# Designing a minibinder against dCMP deaminase

This site on dCMP deaminase poses a problem of mixed chemistry: greasy methionine and leucine side chains lie among amides, charged groups and exposed loop backbone. A binder has to cover the nonpolar surface without leaving the polar groups short of partners.

Target sequence: MQAPSPTKLTRANSKRNDYISWDEYFMGLACLSAMRSKDPNTQVGACIVNSFNQIVGIGYNGFPRGCSDDVLPWGREGSSELDTKYMYVCHAEMNAILNINTANARGCKLYVSLFPCNNCCKMIIQSGITEVVYLDDKYHDSNMSIAARRMFDMAGVKYTRYQGKRESIVIRMSP

Starting design, a 67-residue minibinder: GLSPRSQTILDIIQMFAEAGGEEDMRMVRLILANVRANNRRRHEALRQAMRDSPNPALREAYRIFFE

Predicted complex (target, then binder):
């Protein structure tokens, strides 16, 4: 006597269909990470994912640990370049790449809330990341963004704007 | 030898050091500062690897940032 075939799945014993997509999840994590940034003008977050959908690195823009957020300047303009944030701030992509918790980022995918600048593009390529998903590209026509796209194209790194259907993800932190 | 993770970071440092411009060297400084803040053992390993490197750009970066 053979064992019966498994019962077909019904609505009562099947998975739900309203869960968020992987892209929504990882871009949501990048955006949540950006909320940790103390930069008053620009908050950026980045999330690095391997081919198994495991998070291997995450970061947001800020000063190196041990450099006082209350002493170093956050302004974009000052009497000299030493009085601006640009001499001191580490970008979200740099922080995510430098804190990867595995041997390397080869074949990984980067989710970032703002399209990478040219220097972060160099780091992305050199780390072996092969795909970038970005949310915002507000500096699209800048020389830094043009250079980044040229380098990504030559290196074969795919870059795509986030295509998720949800405009927001709401996370309630109270019962 | 360096761990695979530290070798990847050294390769990134080398890329910027070979380019050698003002912004490239600022990137090296920021990378080294970040590693020092988060992993002092790795920072020391990178320092030694830069000092002893056959690559002249890495040796020059060593002189700039550690001497």
């Amino acid at each position: 006597m053979q064992a019966p075939s498994p019962t077909k799945l019904t609505r009562a014993n099947s998975k739900r269909n309203d869960y968020i997509s992987w892209d929504e999840y990882f871009m949501g994590l990048a955006c949540l990470s950006a909320m940790r940034s103390k930069d008053p003008n620009t908050q950026v977050g980045a999330c690095i994912v391997n081919s198994f959908n495991q998070i291997v690195g995450i970061g947001y823009n800020g000063f190196p640990r041990g450099c006082s957020d209350d002493v170093l300047p956050w302004g974009r303009e000052g009497s000299s370049e030493l009085d601006t944030k640009y001499m001191y701030v580490c970008h979200a992509e740099m922080n995510a790449i430098l804190n990867i918790n595995t041997a390397n980022a080869r074949g990984c995918k980067l989710y970032v809330s703002l399209f990478p600048c040219n220097n972060c593009c160099k780091m992305i390529i050199q780390s072996g990341i092969t795909e970038v998903v970005y949310l915002d590209d507000k500096y699209h026509d800048s020389n830094m963004s043009i250079a980044a796209r040229r380098m990504f194209d030559m290196a074969g790194v795919k870059y795509t704007r986030y295509q998720g259907k949800r405009e927001s993800i709401v996370i309630r932190m109270s019962p | 030898g360096l761990s695979p993770r530290s070798q990847t970071i050294l390769d990134i440092i080398q890329m910027f050091a070979e380019a050698g411009g003002e912004e490239d060297m600022r990137m090296v400084r920021l990378i080294l500062a970040n590693v020092r803040a988060n992993n002092r053992r790795r920072h020391e390993a990178l320092r030694q690897a830069m000092r002893d490197s056959p690559n002249p750009a890495l040796r020059e970066a060593y002189r700039i940032f550690f001497e």

All structures and effects here come from computation, not experiment. The binder meets the target through its first and second helices. Each candidate carries one edit to the binder and is compared with the reference, the best design so far.

## 1. Ala37 to Glu

Ala37 to Glu probably leaves the binder gripping the target less tightly. This second-helix position keeps its backbone hydrogen bond and side-chain contact with target Arg65, and Glu also reaches Gly66. No salt bridge forms, so the new charge may be shedding water without compensation.

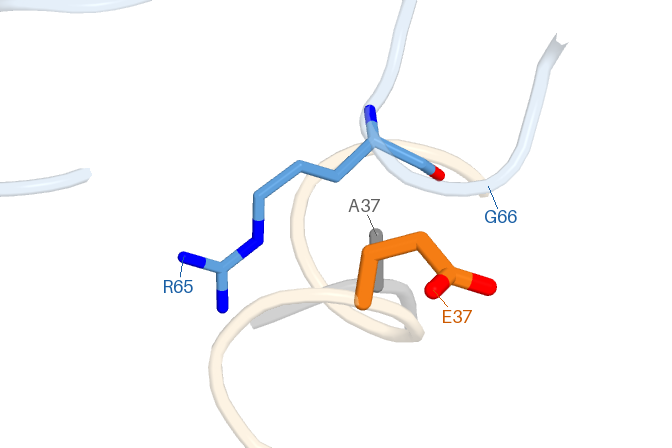
Ala37 to Glu beside target Arg65 and Gly66, with the old side chain gray, the new one orange and target residues blue. Each close-up shows one of several predicted models, with close polar atoms joined by dashes; some don't hold up in repeat predictions, and the text doesn't count them.

## 2. Arg5 to Thr

Swap Arg5 to Thr and predicted binding ends up about level with the reference. In the first helix, Arg lies against target Ile100 and hydrogen-bonds to the Ile97 backbone. Thr gives up both but bonds to the backbone of Thr102 and Ala103, apparently an even trade. The reference keeps Arg.

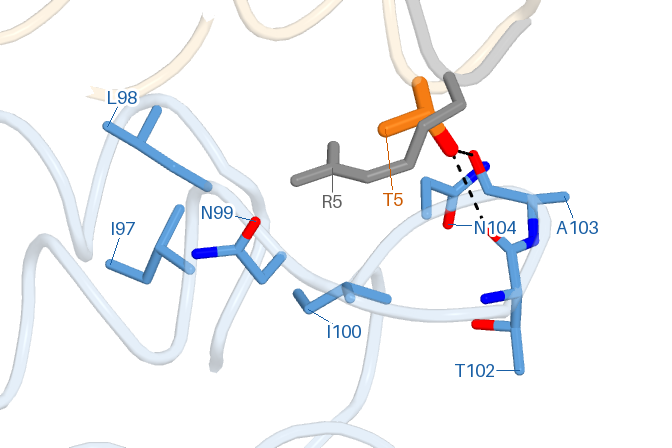
Arg5 to Thr, with target Ile97, Ile100, Thr102 and Ala103.

## 3. Arg26 to Trp

Arg26 to Trp produces looser predicted binding than the reference. Both side chains touch target Met87 from the second helix, but Trp lacks the hydrogen bond to the Tyr86 backbone. Binder Arg29 also loses its bond to the Met87 backbone. A bulky ring seems a poor substitute for a flexible donor here.

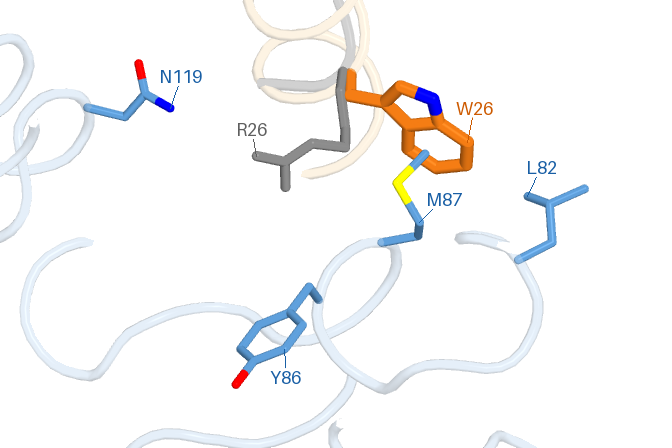
Arg26 to Trp, with target Tyr86 and Met87.

## 4. Leu30 to Pro

With Leu30 to Pro, the modelled binder holds the target far less firmly. Leu, midway along the second helix, rests against target Tyr88, Cys90 and Met94, whereas Pro reaches only Met94. Proline also lacks the amide hydrogen that a helix needs. Distortion could explain more distant losses, including binder Ile12 against target Gln126 and binder Glu23 with target Asn119.

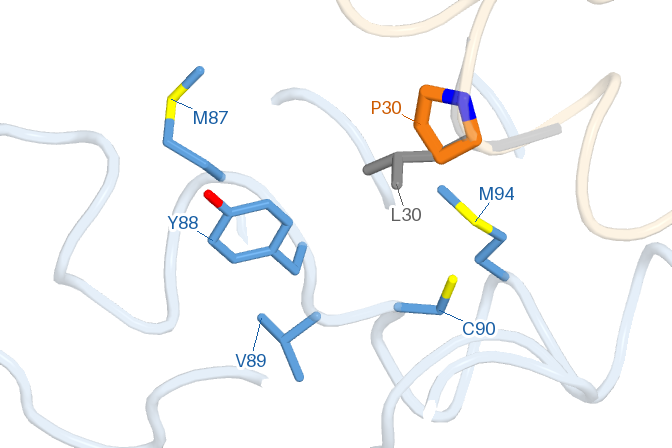
Leu30 to Pro, with target Tyr88, Cys90 and Met94.

## 5. Leu30 to Ile

Introduced into the reference, Leu30 to Ile produces a predicted loss in binding. Ile retains target Met94 but misses Tyr88 and Cys90. Since the two side chains are equally large and similarly greasy, shape is the likely cause: Ile branches nearer the backbone.

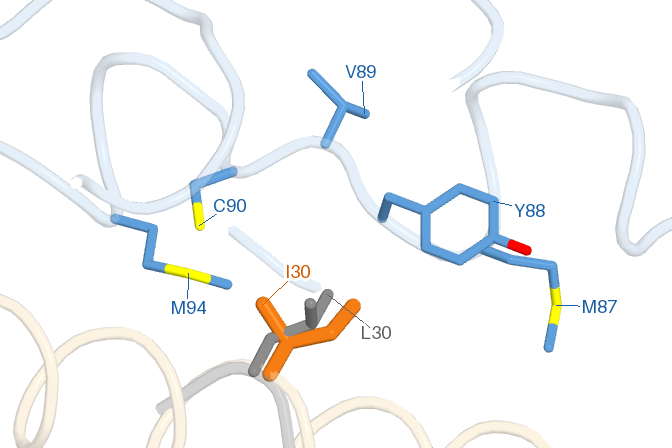
Leu30 to Ile, with target Tyr88, Cys90 and Met94.

## 6. Arg26 to Tyr

Arg26 to Tyr is expected to leave the binder less tightly bound. Tyr actually makes more contacts than Arg, hydrogen-bonding to the backbone of target Tyr86, Met87 and Tyr88 and lying against Tyr86 and Met87. As with Trp, however, binder Arg29 loses its bond to Met87. That shared loss, or the missing positive charge, may explain both results.

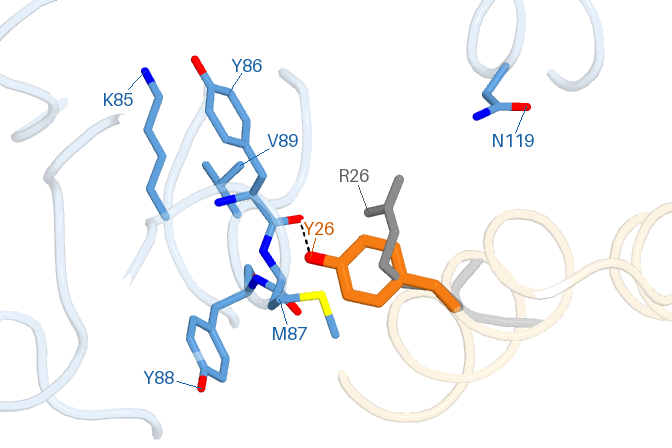
Arg26 to Tyr, with target Tyr86, Met87 and Tyr88.

## 7. Ile9 to Val

Swap Ile9 to Val and the model binds much like the reference. The shorter first-helix side chain still meets target Leu98, so Ile's extra carbon seems dispensable. Elsewhere, binder Thr8 gains a hydrogen bond to the target Ala103 backbone, while binder Glu23 loses its bond to Asn119. Ile stays.

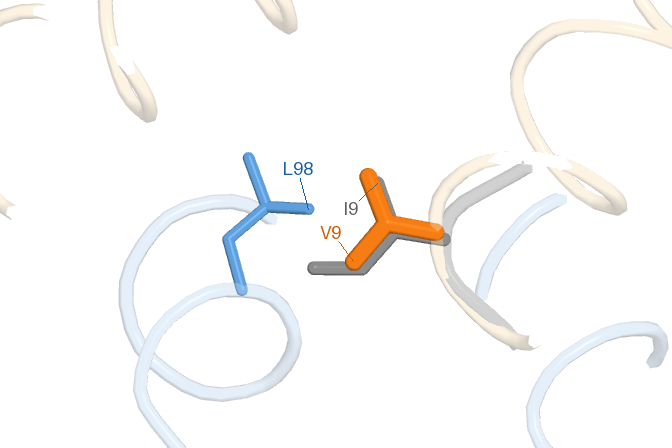
Ile9 to Val, with target Leu98.

## 8. Leu30 to Phe

Compared with the reference, Leu30 to Phe gives looser computed binding. The ring keeps Leu's contacts with target Tyr88, Cys90 and Met94 and adds Met87, but binder Glu23 loses its hydrogen bond to Asn119. Val9 tolerated that same loss, so a strained fit of the larger ring may be the better explanation.

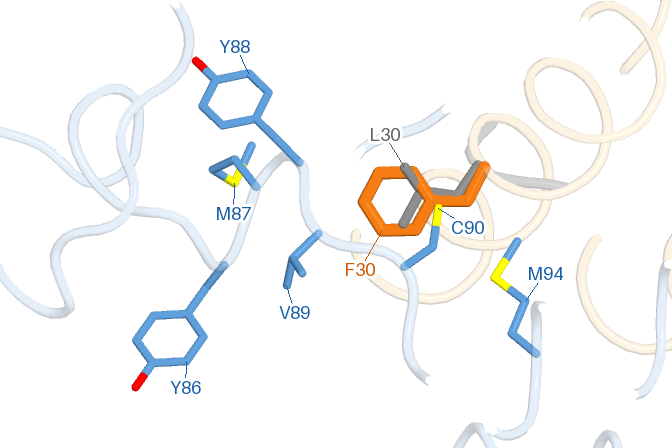
Leu30 to Phe, with target Met87, Tyr88, Cys90 and Met94.

## 9. Arg5 to Leu

With Arg5 to Leu, the binder is predicted to hold the target more firmly. Leu gives up the hydrogen bond to target Ile97 but keeps the Ile100 contact and the backbone-to-backbone bond with Ala103. Binder Pro4 now touches Ala103 too. Leu plausibly covers Ile100, which Thr did not, without bringing Arg's charge against a nonpolar side chain. This candidate becomes the reference.

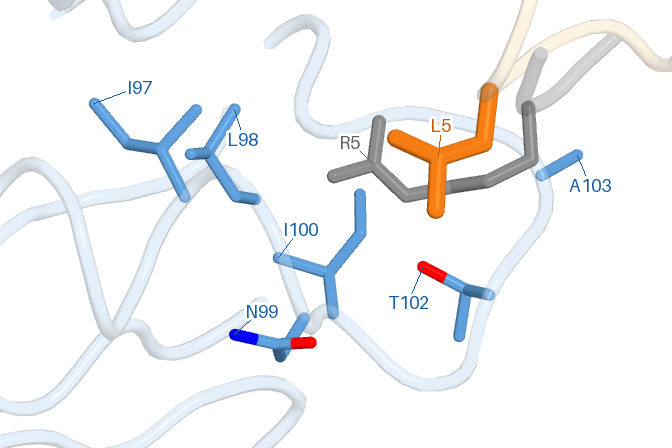
Arg5 to Leu, with target Ile97, Ile100 and Ala103.

## 10. Asn34 to His

Introducing Asn34 to His costs the binder predicted affinity. In the current reference, this second-helix Asn hydrogen-bonds to target Asn95 and Asn99 while touching Leu98. His keeps Asn95 and Leu98 but drops the bond to Asn99, and binder Asn38 loses contact with Asn99 as well. The compact amide appears better shaped to bridge the target's asparagines.

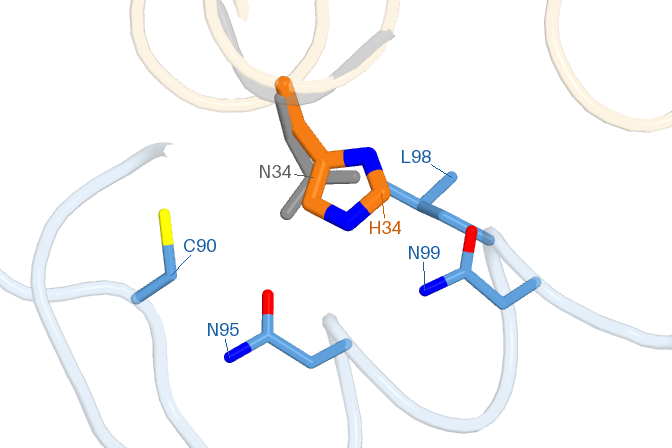
Asn34 to His, with target Asn95, Leu98 and Asn99.

## 11. Ile12 to Val

Ile12 to Val probably leaves the binder more loosely attached. Both side chains reach from the first helix to target Met123 and Gln126, so the contacts alone do not explain the drop. The smaller Val may fill the space less completely.

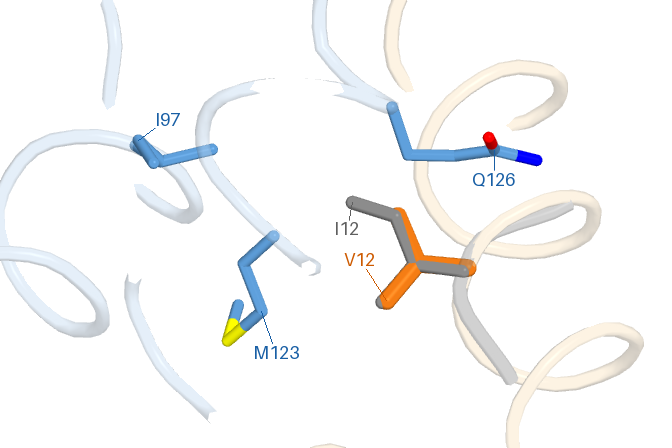
Ile12 to Val, with target Met123 and Gln126.

## 12. Asp24 to Phe

Swap Asp24 to Phe and the design ends up a much weaker binder in the model. Asp, early in the second helix, forms a salt bridge with target Lys122. Phe only grazes Lys122 and Asn119, so it seems to remove a charge pair while offering little nonpolar contact in return.

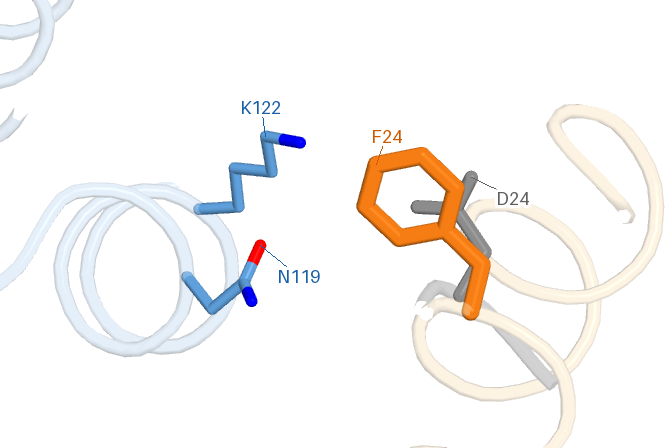
Asp24 to Phe, with target Asn119 and Lys122.

## 13. Ile9 to Leu

Against the reference, Ile9 to Leu produces looser predicted binding. Leu still touches target Leu98, but binder Ile31 loses its own contact there, and binder Asn34 loses its bond to Asn99. Ile and Val both branch next to the backbone, and Leu's more distant branch may crowd the neighbouring helix.

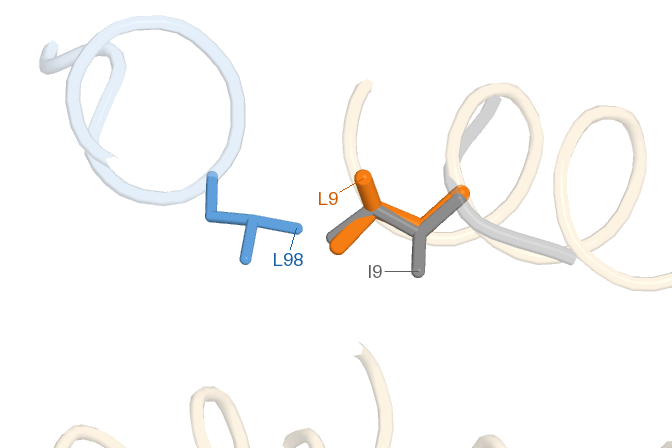
Ile9 to Leu, with target Leu98.

## 14. Met27 to Asn

With Met27 to Asn, the computed hold on the target is far weaker. Met extends from the second helix to target Met94 and Asn119, while the short, polar Asn hardly reaches these or Met123. Binder Ile12 and Ile31 also lose Met123, and binder Phe16 loses Asn119. Met27 appears to hold a nonpolar cluster together, and a regained backbone bond from binder Ala37 to target Arg65 does not compensate.

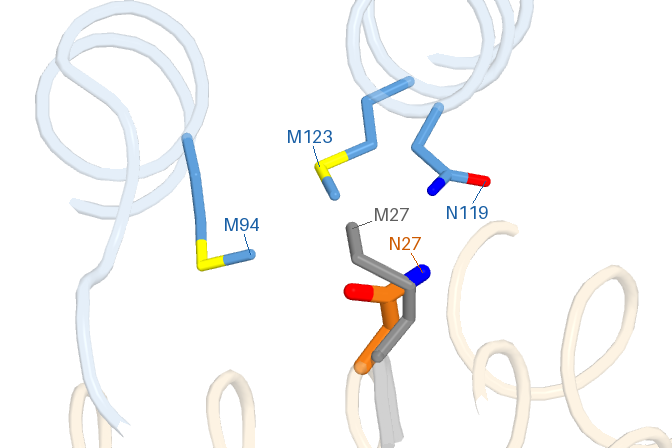
Met27 to Asn, with target Met94, Asn119 and Met123.

## 15. Pro4 to Glu

Introduced into the reference, Pro4 to Glu brings a predicted gain in binding. At the start of the first helix, Pro touches only target Ala103. Glu keeps that contact, hydrogen-bonds to Asn104 and forms a salt bridge with Arg106. Unlike Glu37, this acid finds a charged partner, which likely accounts for the gain. The new reference carries Glu4 and Leu5.

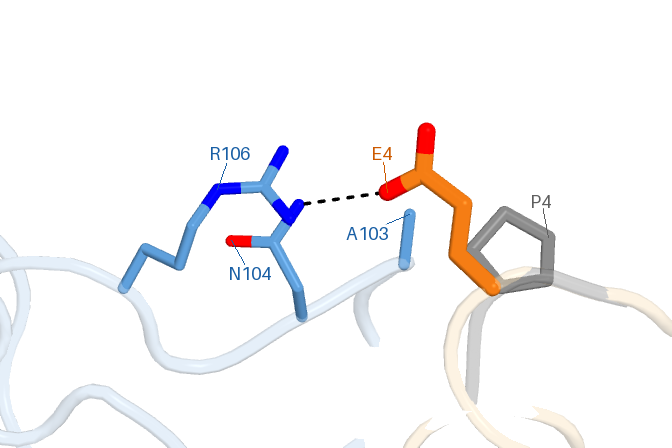
Pro4 to Glu, with target Ala103, Asn104 and Arg106.

## 16. Ile12 to Met

Ile12 to Met is expected to leave the binder more tightly bound. Met retains target Met123 and Gln126 and extends to Ser127, although binder Thr8 loses its contact with that serine. Together with the Val result, this suggests that the position rewards reach. Met12 joins the reference.

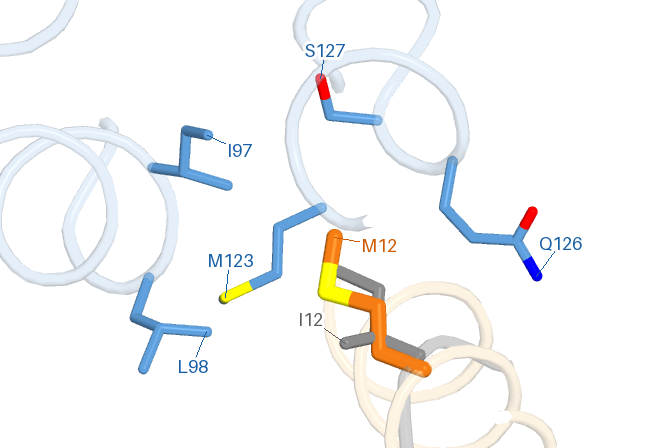
Ile12 to Met, with target Met123, Gln126 and Ser127.

## 17. Phe16 to Asn

Swap Phe16 to Asn and predicted binding falls sharply. The first-helix ring lies across target Asn119, Lys122 and Met123, whereas Asn merely brushes Lys122. Binder Ile31 loses Met123 as well. As at position 27, a small polar residue seems to leave a gap in the nonpolar core.

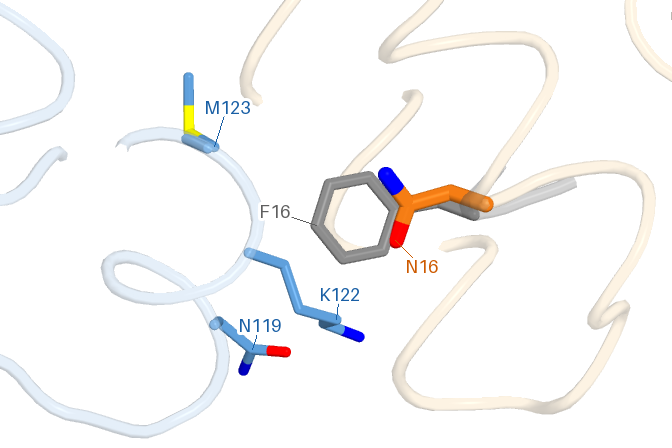
Phe16 to Asn, with target Asn119, Lys122 and Met123.

## The resulting design

The best design is candidate 16, which combines Pro4 to Glu, Arg5 to Leu and Ile12 to Met. It is predicted to bind far better than the starting design, and its interface is modelled with confidence.

Final sequence: GLSELSQTILDMIQMFAEAGGEEDMRMVRLILANVRANNRRRHEALRQAMRDSPNPALREAYRIFFE

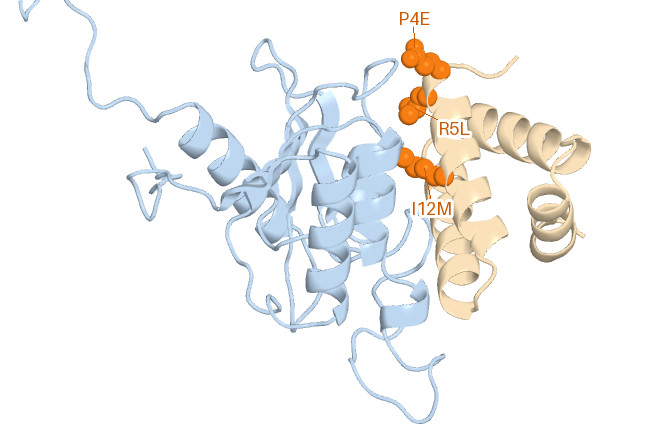
The final complex, with the target pale blue, the binder pale orange and the side chains that differ from the start as orange spheres.

## What this target wants

The predictions favor a closely fitted nonpolar core over target Met94, Leu98 and Met123. In the binder, that means large hydrophobic residues at Phe16 and Met27, a long one at Met12, Leu's particular shape at position 30, and Ile or Val at position 9. Leu5 adds nonpolar cover for target Ile100.

Around the core, they favor polar binder residues with specific partners: Glu4 for target Asn104 and Arg106, Asn34 for Asn95 and Asn99, and Arg26 and Arg29 beside the Met87 region. Asp24 also looks worth keeping near target Lys122, although its salt bridge does not appear in the final model.

The predictions argue against proline in the middle of the second helix, small polar residues in the core, an unpaired acid at position 37, and rings at positions 24, 26, 30 and 34. Extra contacts are no guarantee of tighter predicted binding, especially when neighbouring residues lose theirs.